Q: The target is a putative pterin-4-alpha-carbinolamine dehydratase from Bacteria.
Target sequence: MTLKEKTCIPCKEGIDPLQKEHYSPLLSQLEHGWNVVDEKYLEKTFLFKNFEIALEFTNRIGEIAENEGHHPDIFLSWGKVVVTLFTHKINGLSESDFILASKLEAPFQECQN
Starting binder, the first template: NYMLFTEEVIDGRRYAVAYLYIENENGEPVEELEIYIPIDADEREAIEELFDLAEEIFDLLLQ

A model of the two together, with the target as the first chain:
């Protein structure tokens, strides 16, 4: 079962965040441009031809986040959307961060075409 | 055929990056071209340059 076929599951408080040996295989399953920052945040910058398309993408990934119950930080500016994923309950990365990240690639491709 | 646009950091320098995928008759990717535009002073200008160049290259490939 690939990441995008999974469902985000709420993380219990007190569980340790994923460390590099555990999140590295998950990161390798994602498309170009995903990076782990400070071993704590999963982040990608999405570029678009103009502001209108960047806004459309933002709305589409917002719907996905709501459906999954797992919510990124989203920064929108002209032609650019930066998505930062982080599991607040554990102050770090969970599998759900990578699952949600994988689901953002379909709308990304669709908004480019 | 399709294009994806992202930002990457290589050796501490930021780039606006385009991945251009050329597909065969069955819709399978057979070639990947990559364009890198450094983001130095004006990010919007770099993004616009990237899209303009990628579209120009795609037009040439599809003639």
């Amino acid at each position: 079962m690939t990441l995008k076929e999974k469902t985000c599951i709420p993380c219990k408080e007190g569980i340790d965040p994923l460390q590099k040996e555990h999140y590295s295989p998950l990161l390798s399953q994602l498309e170009h441009g995903w990076n782990v920052v400070d071993e704590k945040y999963l982040e990608k910058t999405f570029l678009f031809k103009n502001f209108e398309i960047a806004l459309e993408f933002t709305n589409r990934i917002g719907e996905i986040a709501e459906n999954e119950g797992h919510h990124p930080d989203i920064f929108l500016s002209w032609g650019k959307v930066v998505v930062t994923l982080f599991t607040h309950k554990i102050n770090g990365l969970s599998e759900s961060d990578f699952i949600l990240a994988s689901k953002l690639e379909a709308p990304f491709q669709e908004c480019q075409n | 055929n399709y294009m994806l646009f992202t930002e990457e950091v290589i050796d501490g320098r930021r780039y606006a990056v385009a991945y251009l995928y050329i597909e065969n008759e069955n819709g399978e990717p057979v070639e990947e071209l990559e364009i890198y535009i450094p983001i130095d002073a004006d990010e919007r200008e770099a993004i616009e340059e990237l899209f303009d160049l990628a579209e120009e290259i795609f037009d040439l490939l599809l003639q």
Nothing here has been made or assayed; the structures and the binding outcomes alike are computed. The first mutant carries three changes, L4I, F5L and R44N. In the template, Leu4 and Phe5 sit on the binder's first strand. Leu4 touches the target's Phe108 and Gln109, while Phe5 touches its Leu47 and Gln112 and pairs with Leu47 through a backbone hydrogen bond. Arg44, on the binder's helix, lies against the target's Trp78. Which is predicted to bind more tightly, mutant or template?

A: The template does, by the prediction, so it stays. The mutant's pose is too uncertain to read new contacts from. Smaller side chains at 4, 5 or 44 may fill the site less well, but with three changes made together, none can be singled out.

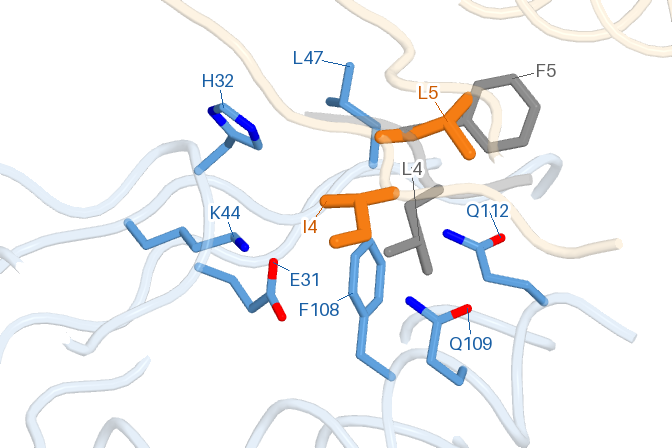
L4I and F5L, with old side chains gray, new ones orange and target residues, including Leu47, Phe108 and Gln109, blue. Only one of the repeated predictions is pictured each time, with dashes for its possible hydrogen bonds; the discussion ignores those that don't recur across predictions.

Q: Next is A16L, on the binder's second strand. Ala16 only grazes the target's Leu47. How should this mutant rank against the template in predicted binding?

A: Level with it, so the template is unchanged. Leu16 now makes fuller contact with the target's Leu47, and the binder's Leu4 also reaches Gln112. The added nonpolar contact seems to be worth little here.

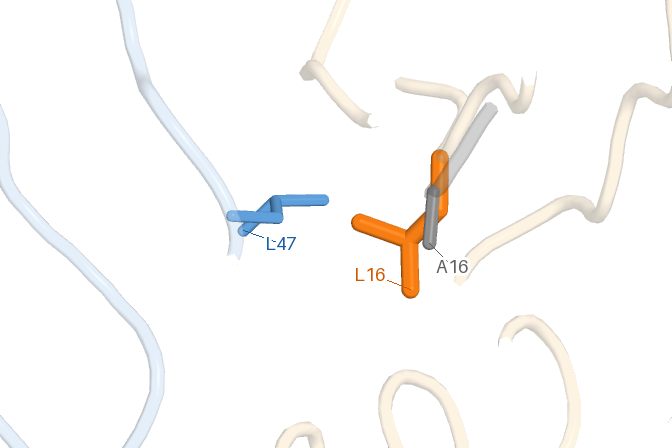
A16L beside the target's Leu47.

Q: Then E7L, on the first strand. Glu7 touches the target's Thr45 and forms a salt bridge with its Lys80. What is the predicted effect on binding?

A: Improvement. This mutant becomes the template. Leu7 gives up the salt bridge, but it touches the target's Thr45 and Leu47 and gains a backbone hydrogen bond with Thr45. The binder's Glu8 also meets Gly33. A nonpolar side chain probably suits the neighborhood of Leu47 better than a charged one.

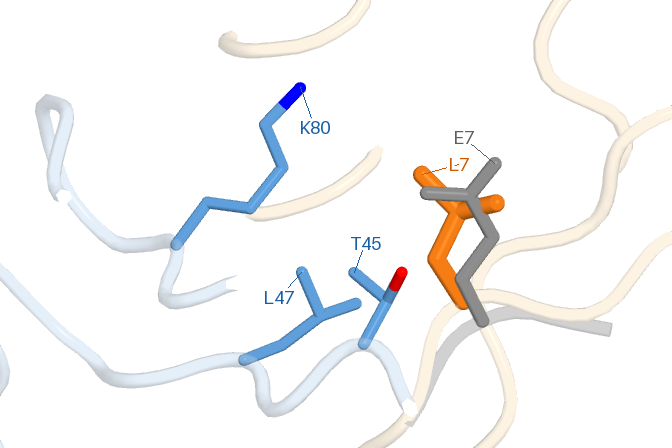
E7L near the target's Thr45, Leu47 and Lys80.

Q: The next mutant combines F5W, L7W and R44M. Phe5 touches the target's Leu47 and Gln112 and Leu7 its Thr45 and Leu47, each with a backbone hydrogen bond, to Leu47 and Thr45 respectively. Arg44 lies on Trp78. Does the mutant or the template bind more tightly in the prediction?

A: The template, by a wide margin, and it remains in place. No reliable pose emerges for the mutant. Two bulky tryptophans may be too large for this strand, though the changes can't be judged separately.

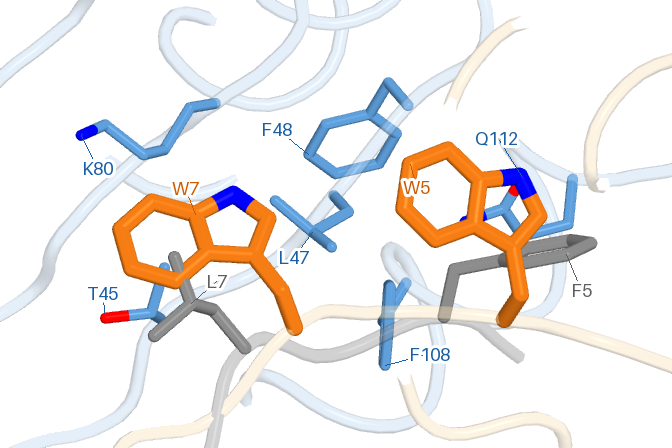
F5W and L7W laid onto the earlier design's pose, with the target's Thr45, Leu47, Phe48 and Gln112 among the residues drawn.

Q: Now L7Q alone. Leu7 contacts the target's Thr45 and Leu47 and has its backbone hydrogen bond with Thr45. Where does the mutant rank in predicted binding?

A: Below the template, which is kept. Gln7 still touches the target's Thr45 but loses both Leu47 and the backbone hydrogen bond. Elsewhere, the binder's Glu8 leaves Gly33, while its Ile47 gains Trp78. A polar side chain is likely a poorer partner for the target's Leu47.

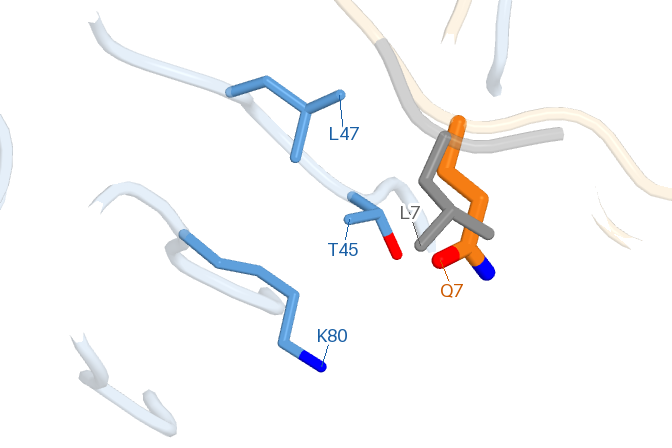
L7Q near the target's Thr45, Leu47 and Lys80.

Q: At the same position, L7T. The old contacts are again the target's Thr45 and Leu47, plus the backbone hydrogen bond with Thr45. A verdict on the expected effect?

A: Decline. The template holds. Thr7 still reaches both target residues, but the backbone hydrogen bond is gone, as is the contact between the binder's Glu8 and the target's Gly33. Threonine is smaller and more polar than leucine, which may weaken the nonpolar contact.

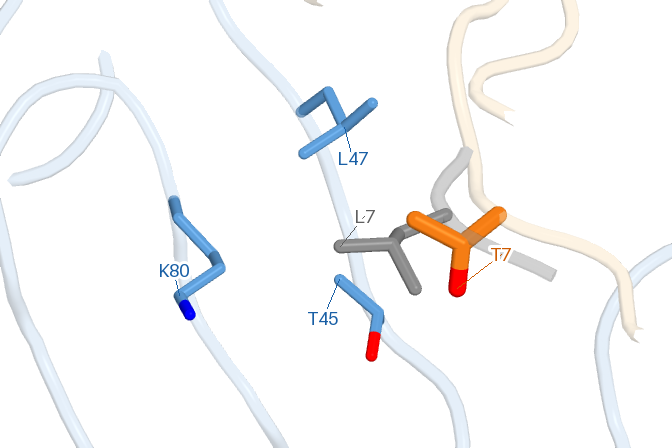
L7T near the target's Thr45, Leu47 and Lys80.

Q: Three changes together: N1G, I37L and L60E. Asn1, in the loop at the binder's start, just brushes the target's Asn113. Ile37, on the third strand, and Leu60, on the helix, have no steady contact with the target. Which is modelled as the tighter binder?

A: The mutant, which becomes the template. Gly1 still only brushes Asn113, and Leu37 and Glu60 touch nothing on the target. Nearby contacts shift: the binder's Leu4 gains Gln112 as Phe5 loses it, Arg14 is no longer close to Lys80, and Glu43 keeps its salt bridge with Lys80 but less of its contact. None of this clearly explains the gain, and no single change can claim it.

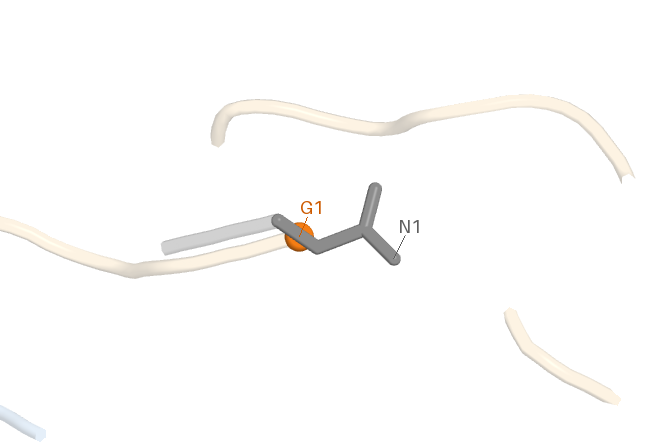
N1G at the start of the binder, with no target residue close enough to be drawn.

Q: N26D comes next. Asn26 sits in a binder loop, without steady contact to the target. How does the mutant rank in predicted binding?

A: Level with the template, which stays. Asp26 doesn't touch the target either, and the added negative charge probably lies too far from the interface to matter.

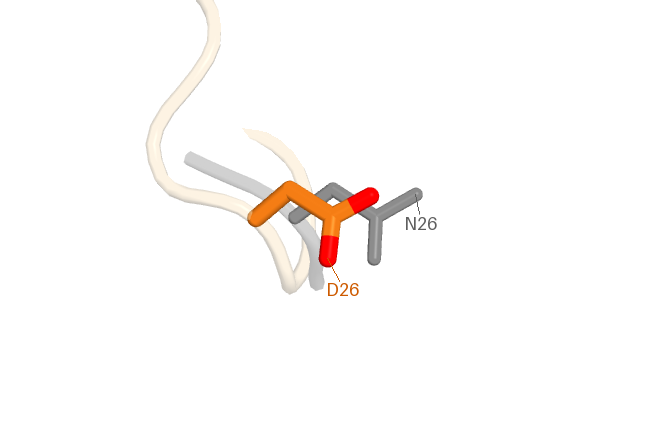
N26D in its binder loop, with no target residue close enough to be drawn.

Q: E48L is on the helix, where Glu48 only skims the target's Trp78. What is the predicted consequence?

A: Decline, and a large one, so the template stands. Leu48 actually makes firmer contact with the target's Trp78, and the binder's Glu43 touches Lys80 more fully, though Leu4 loses Gln112. These contacts don't account for so big a drop.

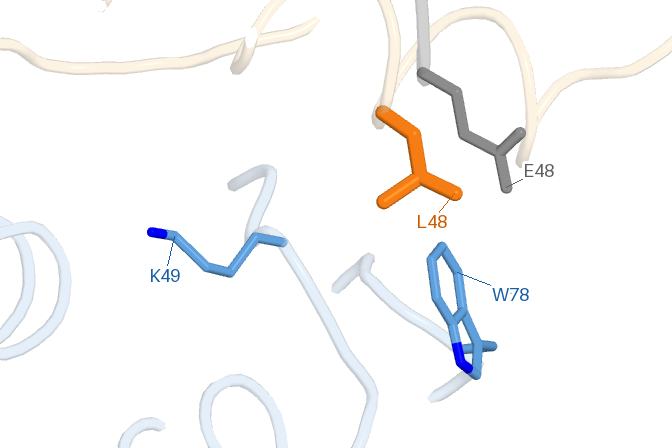
E48L near the target's Lys49 and Trp78.

Q: Further along the helix is F51K. Phe51 covers the target's Leu47, Phe48 and Lys49. Which is predicted to bind better, mutant or template?

A: The template, by far, and it's retained. Lys51's side chain hydrogen bonds to the backbone of the target's Phe48, but the broad nonpolar contact is lost. So are the binder's Arg44 contact with Trp78 and Glu55 salt bridge with Lys49. A positive charge is likely a poor fit beside Lys49 and these nonpolar residues.

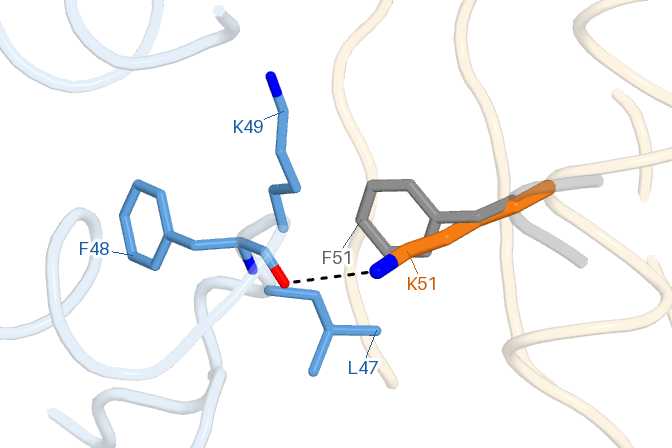
F51K near the target's Leu47, Phe48 and Lys49.

Q: Back to position 7, with L7E. Leu7 touches the target's Thr45 and Leu47 and keeps a backbone hydrogen bond with Thr45. Where should this mutant rank?

A: Below the template in the prediction, so nothing is carried forward. Glu7 keeps all those contacts and adds a salt bridge with the target's Lys80. The binder's Glu43 and Glu48 also gain contacts, with Lys80 and Trp78, while Arg14 comes close to the like-charged Lys80. The salt bridge apparently doesn't repay the loss of a nonpolar side chain beside Leu47.

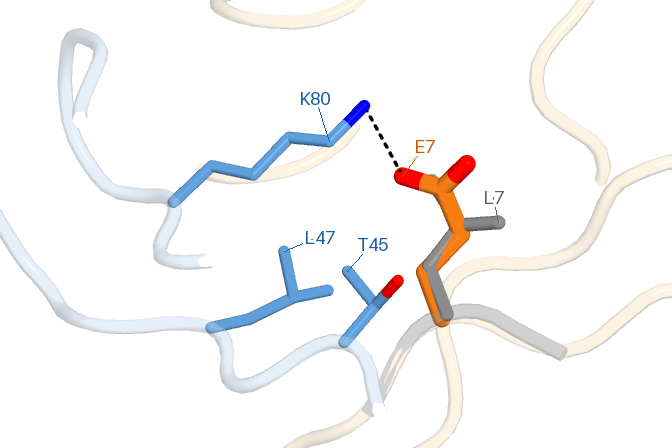
L7E near the target's Thr45, Leu47 and Lys80.

Q: T6A is on the same strand. Thr6 rests against the target's Phe108. A verdict on the predicted effect?

A: Decline. The template is kept. Ala6 loses Phe108 and only grazes the target's Lys44, Thr45 and Leu47, and the binder's Glu8 loses Gly33. Alanine is probably too small to replace threonine's contact.

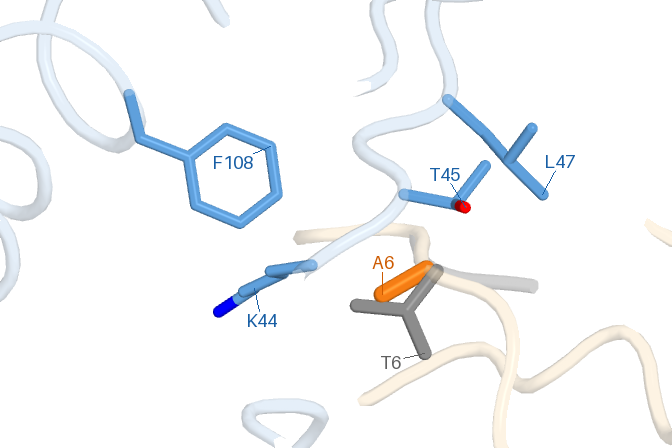
T6A near the target's Lys44, Thr45, Leu47 and Phe108.

Q: On the helix again, E43R. Glu43 forms a salt bridge with the target's Lys80. Does the mutant or the template come out as the tighter binder?

A: The template, with a large predicted gap, so it remains. The mutant has no dependable pose, but the change puts a positive charge where a negative one faced Lys80, and repulsion is the likely reason.

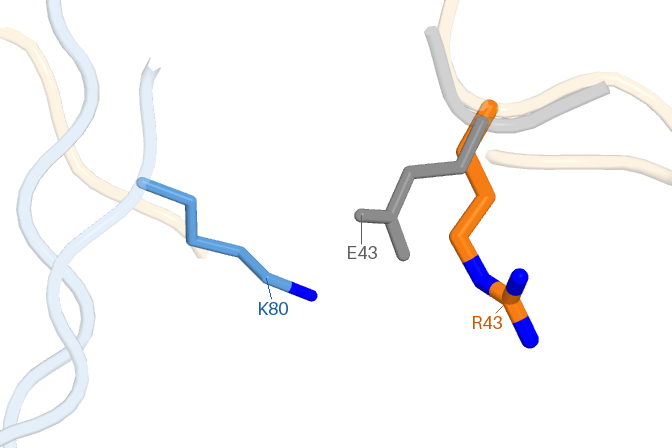
E43R laid onto the earlier design's pose, near the target's Lys80.

Q: F5M is a single change. Phe5 touches the target's Leu47 and shares a backbone hydrogen bond with it. How does the mutant rank in the prediction?

A: Below the template, which isn't replaced. Met5 keeps both interactions, and the binder's Glu43 and Glu48 even gain contact with Lys80 and Trp78. The contact list doesn't explain the drop; the loss of the aromatic ring may matter.

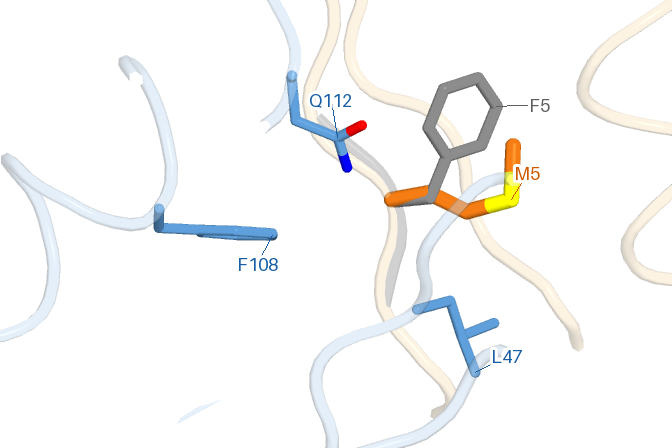
F5M near the target's Leu47, Phe108 and Gln112.

Q: Position 43 again, now E43Q. Glu43 has its salt bridge with the target's Lys80. The expected consequence?

A: Decline, so the template carries on. Gln43 touches Lys80 and hydrogen bonds to it, and the binder's Glu48 gains Trp78. Without a negative charge, though, the attraction to Lys80 is probably weaker.

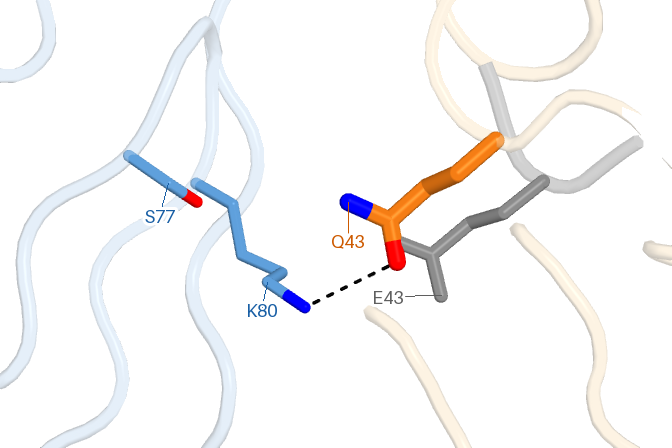
E43Q near the target's Ser77 and Lys80.

Q: F51M returns to the residue covering the target's Leu47, Phe48 and Lys49. Is the mutant or the template predicted to bind more tightly?

A: Neither; they look equivalent, and the template stays. Met51 touches the same three target residues, so another large nonpolar side chain seems to serve as well here.

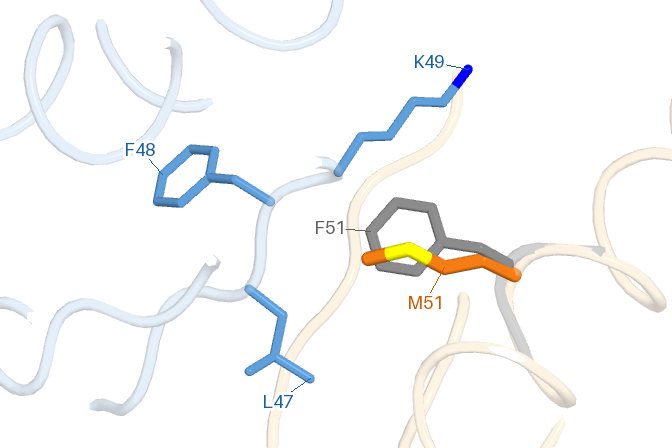
F51M near the target's Leu47, Phe48 and Lys49.

Q: Three changes at once: L4Y, A16T and I47Q. Leu4 touches the target's Phe108, Gln109 and Gln112, Ala16 grazes Leu47, and Ile47, on the helix, touches Leu47. Where does this mutant rank?

A: Far below the template in predicted binding, so it's set aside. Its pose is too unsure to show new contacts. Added polarity at these positions may be unwelcome, but the share of each change is unknown.

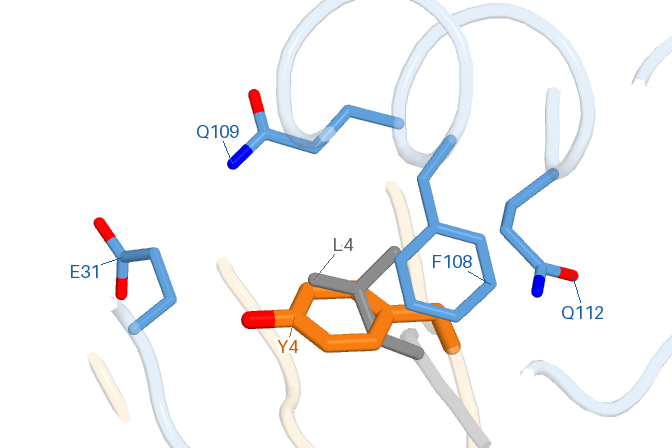
L4Y near the target's Glu31, Phe108, Gln109 and Gln112.

Q: P29D is on the binder's third strand, where Pro29 has no steady contact with the target. What is the predicted effect?

A: Improvement, and the mutant becomes the template. Asp29 doesn't touch the target either, but the binder's nearby Glu31 gains a hydrogen bond to the target's His32. That may contribute, though the link to Asp29 is indirect.

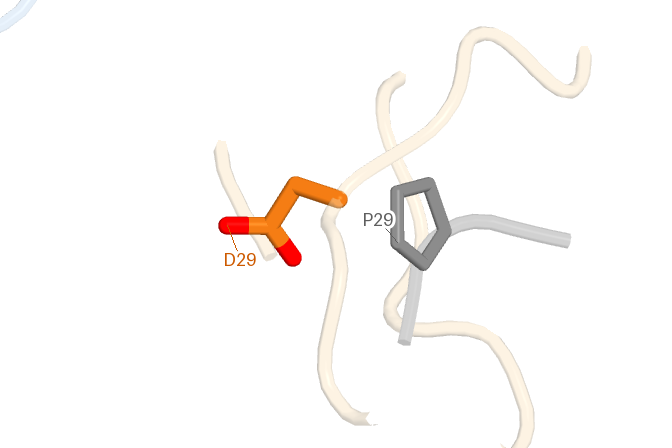
P29D on the binder's third strand, with no target residue close enough to be drawn.

Q: Then L4N. Leu4 touches the target's Phe108, Gln109 and Gln112. Which is the tighter binder by prediction?

A: The template, by a large margin, and it stays. Asn4's side chain hydrogen bonds to the backbone of the target's His32 and to Lys44, but its contacts with Phe108 and both glutamines disappear. Neighboring contacts rearrange too, with the binder's Leu7 losing Leu47. A small polar side chain likely can't replace leucine's nonpolar contact.

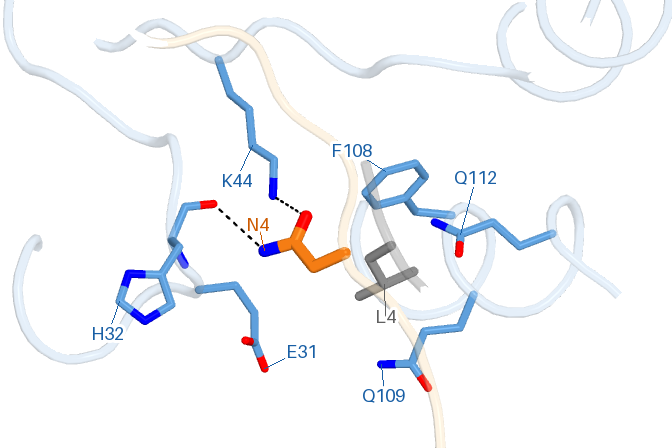
L4N near the target's His32, Lys44, Phe108, Gln109 and Gln112, among others.

Q: Which design is the overall best, and how does it differ from the start?

A: The P29D mutant, which also carries E7L, N1G, I37L and L60E. It is predicted to bind far better than the starting design.
Final binder: GYMLFTLEVIDGRRYAVAYLYIENENGEDVEELEIYLPIDADEREAIEELFDLAEEIFDELLQ

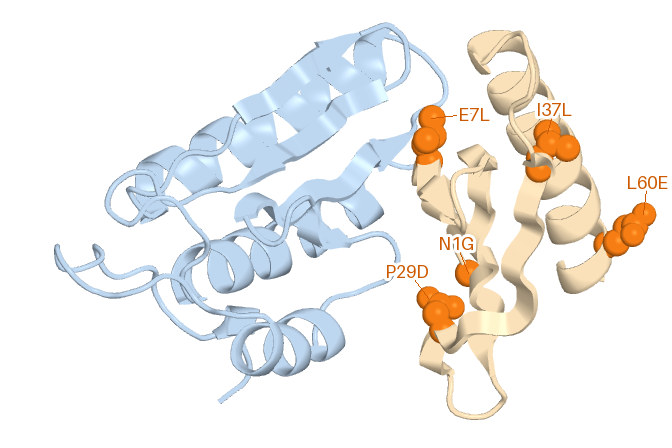
The whole final complex, target pale blue and binder pale orange, with the side chains that differ from the start as orange spheres.

Q: What does this target want from a binder?

A: The predictions favor a nonpolar first strand. Position 7 is best as leucine, beside the target's Thr45 and Leu47; glutamate, glutamine and threonine all rank lower. Position 4 also favors leucine, against Phe108, and asparagine there is costly. Position 5 favors phenylalanine over methionine, and position 6 threonine over alanine.

On the helix, position 43 needs a negative charge facing the target's Lys80: glutamine is worse and arginine far worse. Position 51 needs a large nonpolar side chain over Leu47, Phe48 and Lys49; phenylalanine and methionine rank level, and lysine is to be avoided. Position 48 favors glutamate over leucine, for reasons the contacts don't show.

Some points stay open. Arg44 and Ile47 touch Trp78 and Leu47 but change only in combinations, so their own worth is unproven, and Glu55, paired with Lys49, is never varied. Away from the interface, aspartate at 29 is favored over proline, while the gain from N1G, I37L and L60E belongs to the three together.